Target, an HTH hxlR-type domain-containing protein from Clostridia: MSSHENCPCMAQCPLNRALKLIGGKWKMQILCSLHNNGPTRYNQLKRTLDGVSNTVLAGALRELEVDGLVVRREFLEVPVRVEYDIAEQSRSLIPILDQLGRWCDSLSAEGGNTANSGDDPADNGGAAL

Starting design, a 71-residue minibinder: SPRRAALIRQYQIAERAYQEIREIIRARRRAKAARGRDADDEEELELDDELQAMLFSLADDLQDLYRAIQQ

Co-folded model of the target and the binder:
């Protein structure tokens, strides 16, 4: 029996846990958008994340909220105002995501900036600046 | 003004829709609690996500309409 079957790089891997929390197409973009823009209404977030469907966005926001990475605030106003914001514990994630983005940019710069950002990084670039 | 009157009508329609969807969500939550059902039902989660998206979009619309009416 191999102890490597319980290796952190397999099912219990910290990277696999990270993917469960912020993986997929939209969660990292949601976190970055909320960090950059501050408290954001749902419709504004959807406009920023070009191409996301309502169901996918609402589901991603629900999962991020359940995992404590995003907070939803409802203000007792008439009419009601609802805003999303990055959770405090997610602040330390932002520099990591920034470094990941810089790493991706460095791949494009080494191949030369192609016309569309070097085969545009693995994202579709819709929500990116 | 005709523009302001049209905005008020739009606001009233959106508010009615907001309240109706809010009640549907609350009724579904009560029904789930009464049944003791597992929250893992994928079809129920997708419907709940759709309803929640509609509710938040309407809340934002109401805010925008209210602000436009006040101008």

The target's site spans helical residues (Y42, N43, N54, T55, A58, G59, R62), strand residues (R72, R81, V82, Y84) and loop residues (R41, E77 to V80). The binder meets it mainly through its second helix, where every substitution lies unless noted. All structures and effects on binding here come from computer prediction, not laboratory measurement.

## Candidate 1

Q: Does predicted binding get better or worse with D49Y+D60S+L62F?

A: Much worse. In the starting design, D49 forms a salt bridge with target R62, D60 hydrogen-bonds to the backbone of target Y42 and N43, and L62 rests against target P79. The variant has no reliable placement, so its contacts are unknown and no substitution can be singled out.

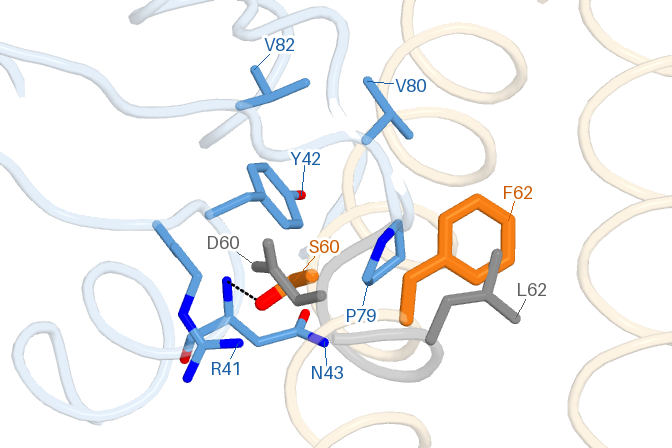
D60S and L62F near target R41, Y42, N43 and P79, with old side chains gray, new ones orange and target residues blue. The close-ups each come from a single predicted structure, whose polar contacts are dashed; some don't hold up in repeat predictions, and the text doesn't count them.

## Candidate 2

Q: If we swap in L62F alone, is the binder predicted to hold on any differently?

A: Yes, it loses much of its hold. Leucine lies against target P79, while the phenylalanine variant cannot be placed with confidence. The rigid ring may be too bulky here, and it could suffice to explain candidate 1.

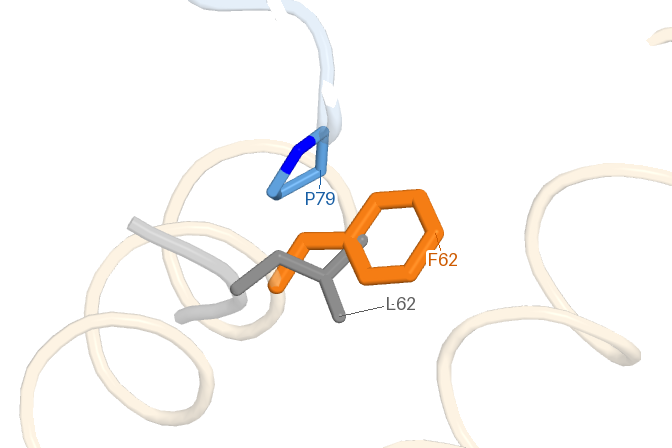
L62F beside target P79.

## Candidate 3

Q: Is D49H+D60S a stronger or weaker binder than the running best?

A: Far weaker, by prediction, and again without a dependable pose. Histidine lacks the negative charge that pairs with target R62, and serine may be too short to reach the backbone of target Y42 and N43. Either loss could be responsible.

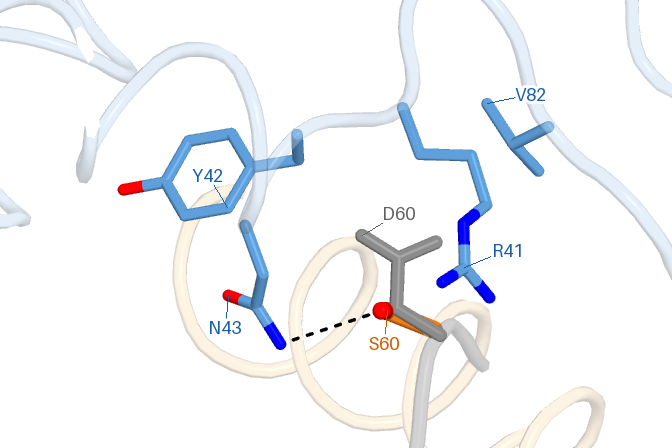
D60S near target R41, Y42, N43 and V82.

## Candidate 4

Q: Does modelled binding improve or worsen with D60M+L62F+Y66F?

A: It worsens sharply, and the pose is uncertain. Methionine cannot reproduce D60's side-chain hydrogen bonds, and Y66F removes the hydroxyl from a ring touching target P79. Since L62F is damaging alone, we learn little about the other two. The starting design remains the running best.

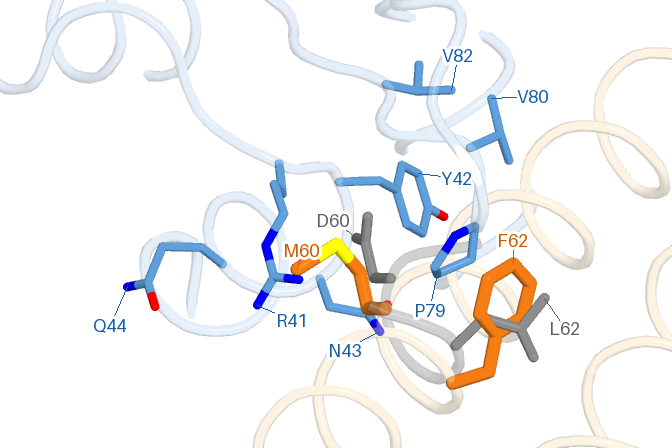
D60M and L62F near target R41, Y42, N43 and P79, with the variant laid onto the earlier design's pose.

## Candidate 5

Q: With L45Q+A59I, does the predicted hold on the target change?

A: Yes, it holds on better. Binder L45 only grazes target R62, whereas Q45 settles against it. Binder A59 hardly reaches target V80, whereas I59 meets both V80 and V82, a natural hydrophobic match. Either gain may outweigh the contact that Y18, on the binder's first helix, loses with target V80. Both substitutions carry forward.

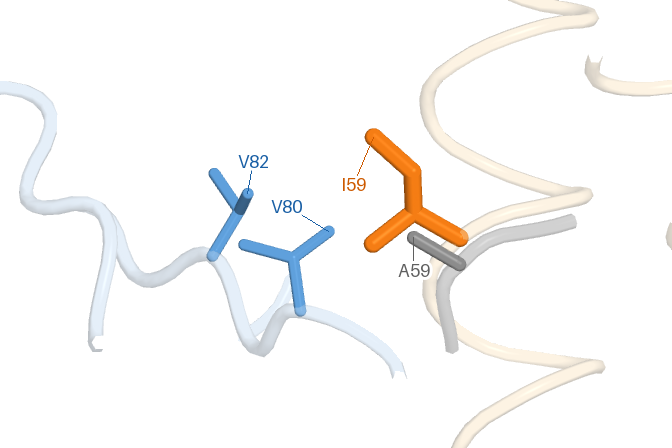
A59I beside target V80 and V82.

## Candidate 6

Q: Is Q63R expected to bind more strongly or more weakly than the running best?

A: Far more weakly. Binder Q63 hydrogen-bonds to target E77 and the backbone of P79 and V80, while lying against R81. With arginine, no trustworthy pose emerges. A longer, positive side chain probably fits poorly near target R41 and R81.

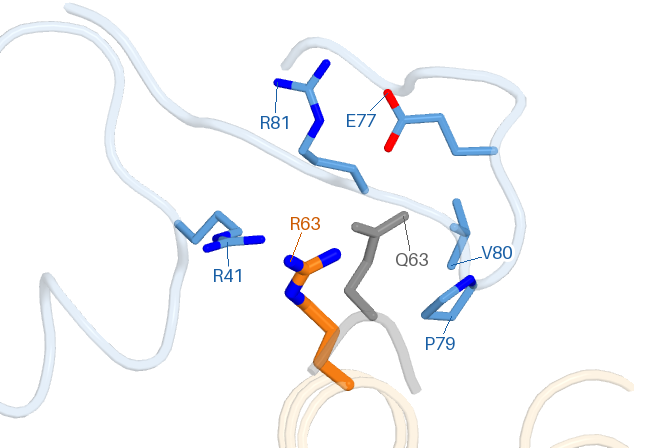
Q63R among target R41, E77, P79, V80 and R81.

## Candidate 7

Q: Does binding get better or worse with Q63D?

A: Worse, the prediction says. Aspartate gains salt bridges with target R41 and R81 but gives up glutamine's hydrogen bonds to the target loop. Matching the nearby charge apparently does not replace an amide that can both donate and accept hydrogen bonds.

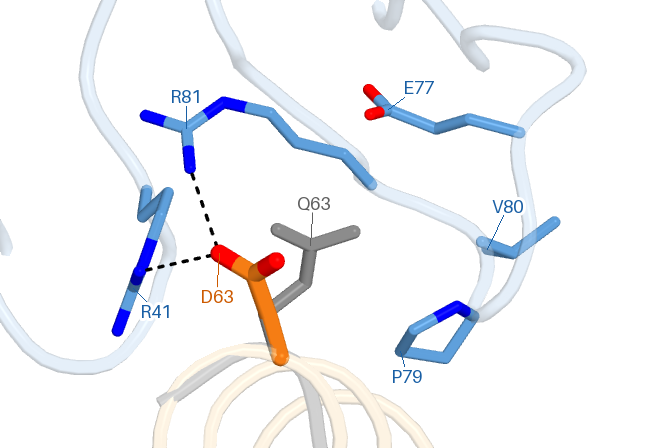
Q63D among target R41, E77, P79, V80 and R81.

## Candidate 8

Q: If we swap in Q63Y, does the modelled grip differ?

A: Yes, it loosens. Tyrosine leans on target R81 but makes none of glutamine's hydrogen bonds, and binder D60 loses its backbone hydrogen bond to target R41. The large ring seems to disturb its surroundings too.

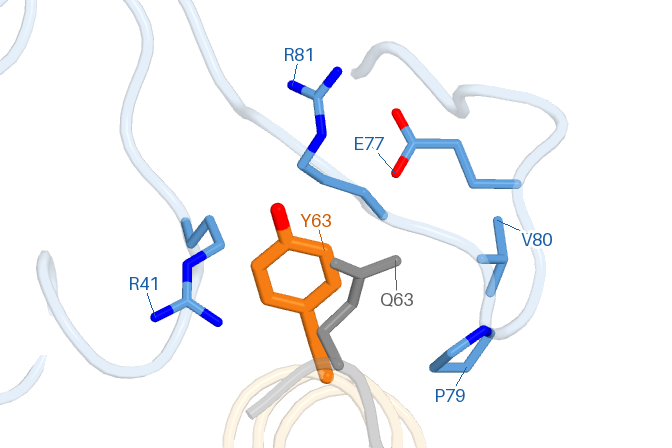
Q63Y among target R41, E77, P79, V80 and R81.

## Candidate 9

Q: Is Q45Y+Q63L stronger or weaker than the running best?

A: Much weaker, as computed. Y45 keeps the contact with target R62. L63 nestles against target R41, P79 and R81, but its side chain cannot hydrogen-bond to the loop. That loss fits the other results at binder position 63, though Y45 may contribute.

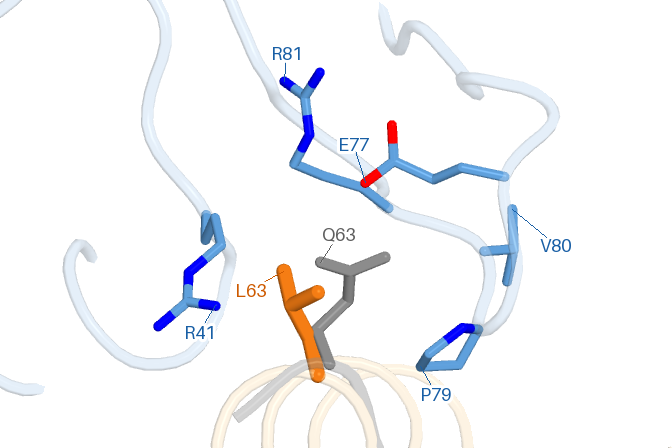
Q63L among target R41, E77, P79, V80 and R81.

## Candidate 10

Q: Does predicted binding get better or worse with Q52M?

A: Better. Neither glutamine nor methionine touches the target consistently in this comparison, so the contacts do not explain the gain. Methionine does favor helices, which might help. M52 joins the running best.

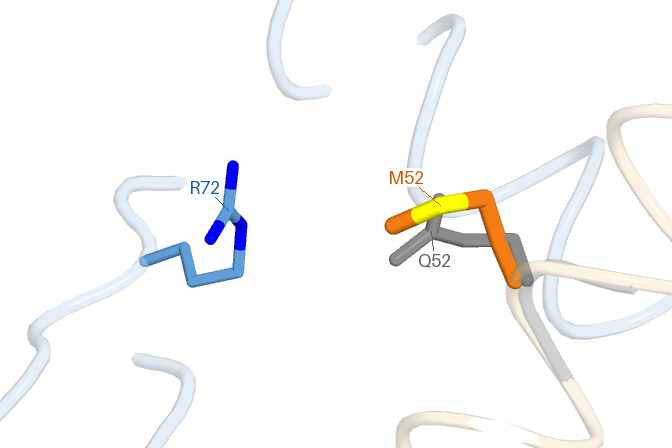
Q52M near target R72.

## Candidate 11

Q: With E50Q+I59V+Y66G, is the binder expected to hold on differently?

A: Yes, far less well. Q50 makes fuller contact with target T55, but V59 keeps only target V80 and loses V82, and G66 abandons target P79. Binder Q63 also loses its hydrogen bond to target E77. Reduced hydrophobic cover and glycine's tendency to loosen helices are both plausible causes.

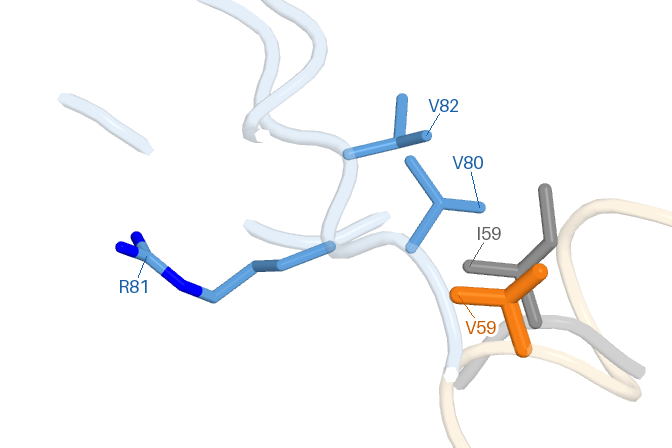
I59V beside target V80, R81 and V82.

## Candidate 12

Q: Is E46T+D61L+D64E a stronger or weaker binder in the model?

A: Far weaker. Binder position 46 only brushes target T55 either way. L61 loses the hydrogen bond to target N43, and E64, despite keeping its charge, loses the salt bridge with target R41. Binder D60's backbone bond to R41 also goes. Together these losses suggest that this polar patch depends on side-chain length as well as chemistry.

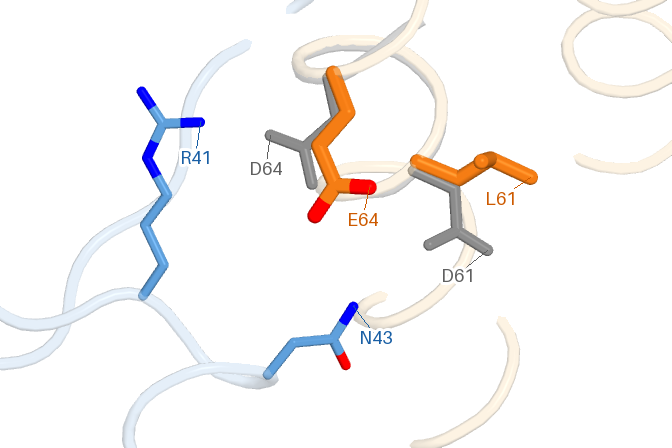
D61L and D64E near target R41 and N43.

## Candidate 13

Q: Does computed binding improve or worsen with D41S+F56L+L62K?

A: It improves. Binder position 41, in a loop, has no lasting target contact before or after. L56 keeps phenylalanine's contacts with target Y42 and Y84 but drops R72. K62 still touches target P79, presumably through its flexible hydrocarbon stem. With no new contact, the source of the gain is unclear. All three carry forward.

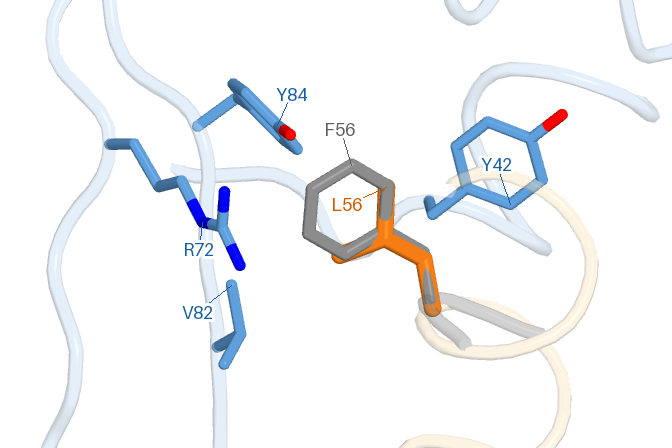
F56L among target Y42, R72, V82 and Y84.

## Candidate 14

Q: If we swap in M52I+I59F, does the predicted hold change?

A: Yes, it drops steeply. In the running best, M52 just skims target R72, and I52 loses even that. F59 touches the same target residues as isoleucine, V80 and V82. The contacts explain little, though the ring may crowd the valines, or branched I52 may suit the helix less well.

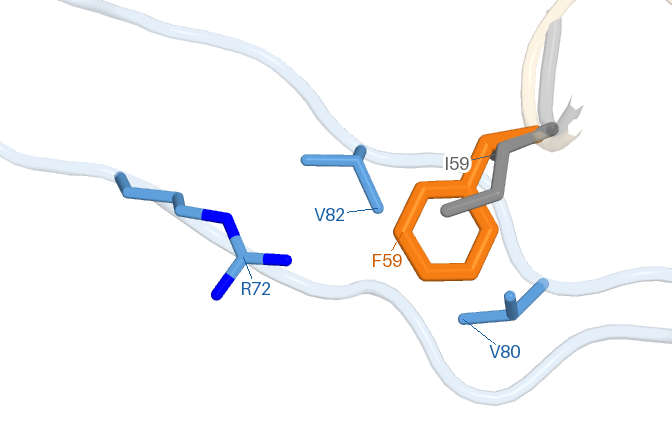
I59F near target R72, V80 and V82.

## Candidate 15

Q: Is M52F stronger or weaker than the running best?

A: Neither; it is predicted to be about on par. Phenylalanine lies more fully against target R72 than methionine does, but the added contact brings no clear benefit. M52 stays.

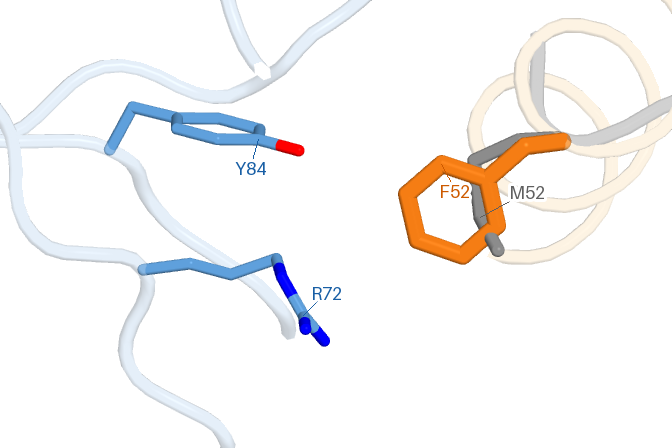
M52F near target R72 and Y84.

## Candidate 16

Q: Does binding get better or worse with E46D?

A: Most likely neither, according to the model. Binder E46 now rests against target T55, and the shorter aspartate keeps both that contact and the negative charge. E46 is retained.

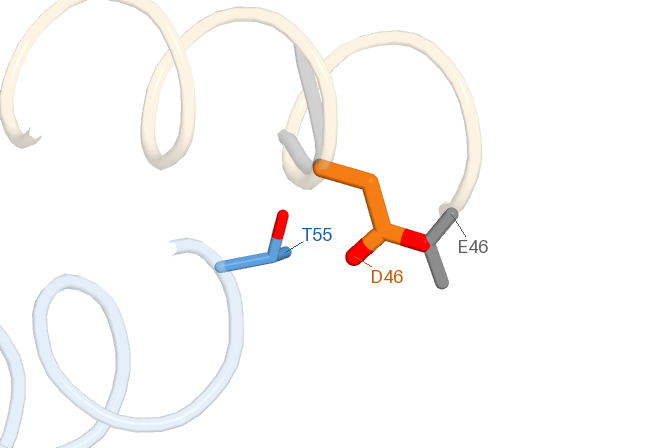
E46D beside target T55.

## Candidate 17

Q: With D60N+K62E, does the binder's expected grip change?

A: Yes, it weakens greatly. N60 still hydrogen-bonds to the backbone of target Y42 and N43 but loses the backbone bond to R41, and E62 still touches target P79. Binder S57 and D61 lose their bonds to target N43, and binder Q63 its bond to E77. Neutralizing position 60 beside an arginine, or reversing the charge at 62, may unsettle this network.

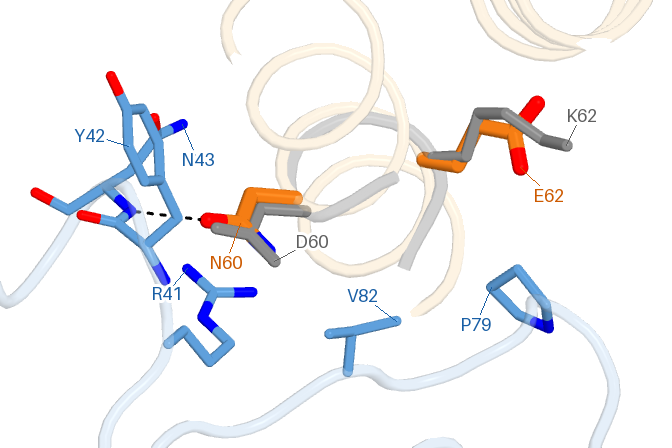
D60N and K62E near target R41, Y42, N43 and P79.

## Candidate 18

Q: Is Q45D predicted to be stronger or weaker than the running best?

A: About the same. Aspartate might seem a natural partner for target R62, but it forms no salt bridge and touches the arginine more lightly than glutamine does, perhaps because it is shorter. Q45 stays.

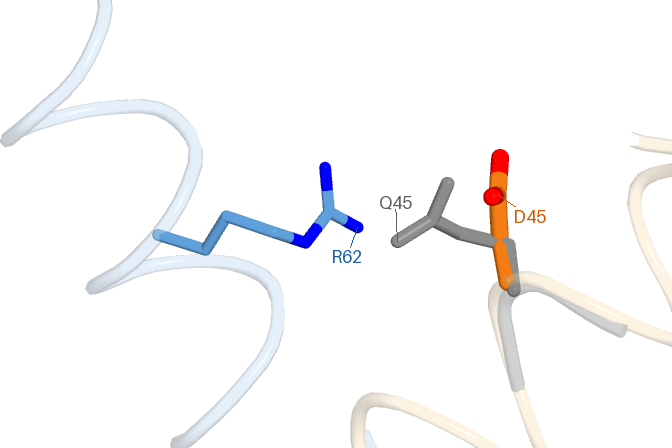
Q45D beside target R62.

## Candidate 19

Q: Does modelled binding get better or worse with Q45R+E46L+A53E?

A: Worse. E53 keeps alanine's contacts with target Y42 and N54, adding a hydrogen bond to N54 and a salt bridge with target K46. However, R45 and L46 retain only glancing contact with target R62 and T55, respectively, and binder S57 loses its bond to target N43. These losses, or like-charge repulsion from R45, may outweigh the new bonds.

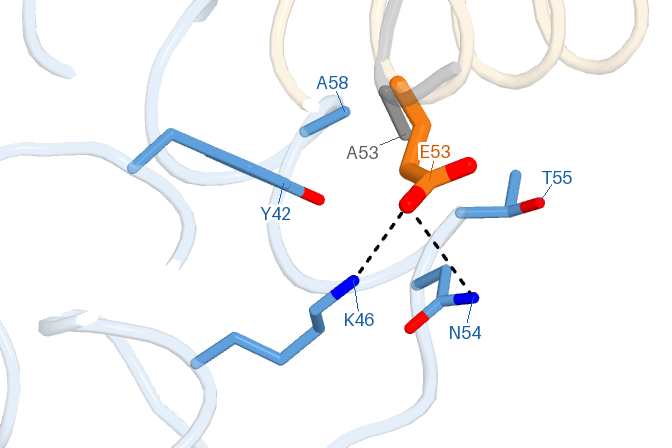
A53E among target Y42, K46, N54, T55 and A58.

## What the target wants

The best design overall is candidate 13: SPRRAALIRQYQIAERAYQEIREIIRARRRAKAARGRDADSEEEQELDDELMAMLLSLIDDKQDLYRAIQQ

It carries D41S+L45Q+Q52M+F56L+A59I+L62K and is predicted to bind far better than the starting design, with a confidently modelled interface.

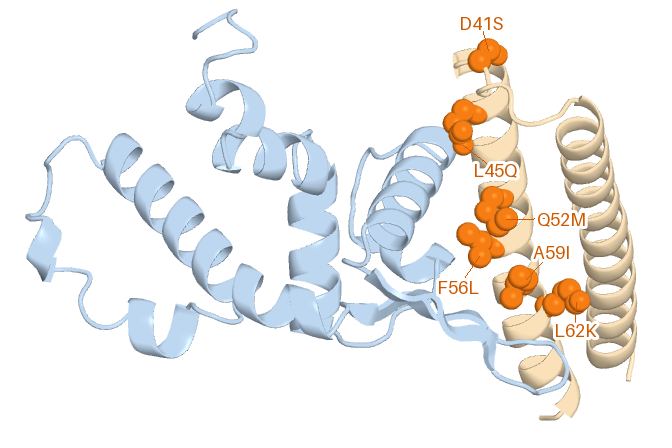
The whole final complex, with the target pale blue, the binder pale orange and side chains that differ from the start as orange spheres.

The predictions favor an intact polar network. Binder Q63 has the clearest support: it hydrogen-bonds to the target's E77 and P79 loop, and arginine, aspartate and tyrosine each do worse. Binder S57, D60, D61 and D64 engage target R41, Y42 and N43, while binder D49 pairs with target R62. Every candidate that replaces one of these aspartates fares much worse, though each also carries other substitutions.

For hydrophobic contacts, the predictions lean toward medium-sized side chains: binder I59 against target V80 and V82, and binder L56 against target Y42 and Y84, although neither is tested alone. Target P79 is covered by binder Y66 and by leucine or lysine at 62. The edges are more tolerant, accepting glutamine or aspartate at binder position 45, either acid at 46, and methionine or phenylalanine at 52.

The predictions argue against phenylalanine at binder position 62 and, less directly, against glycine at 66 or either valine or phenylalanine at 59. They also discourage gaining a salt bridge at the cost of existing hydrogen bonds.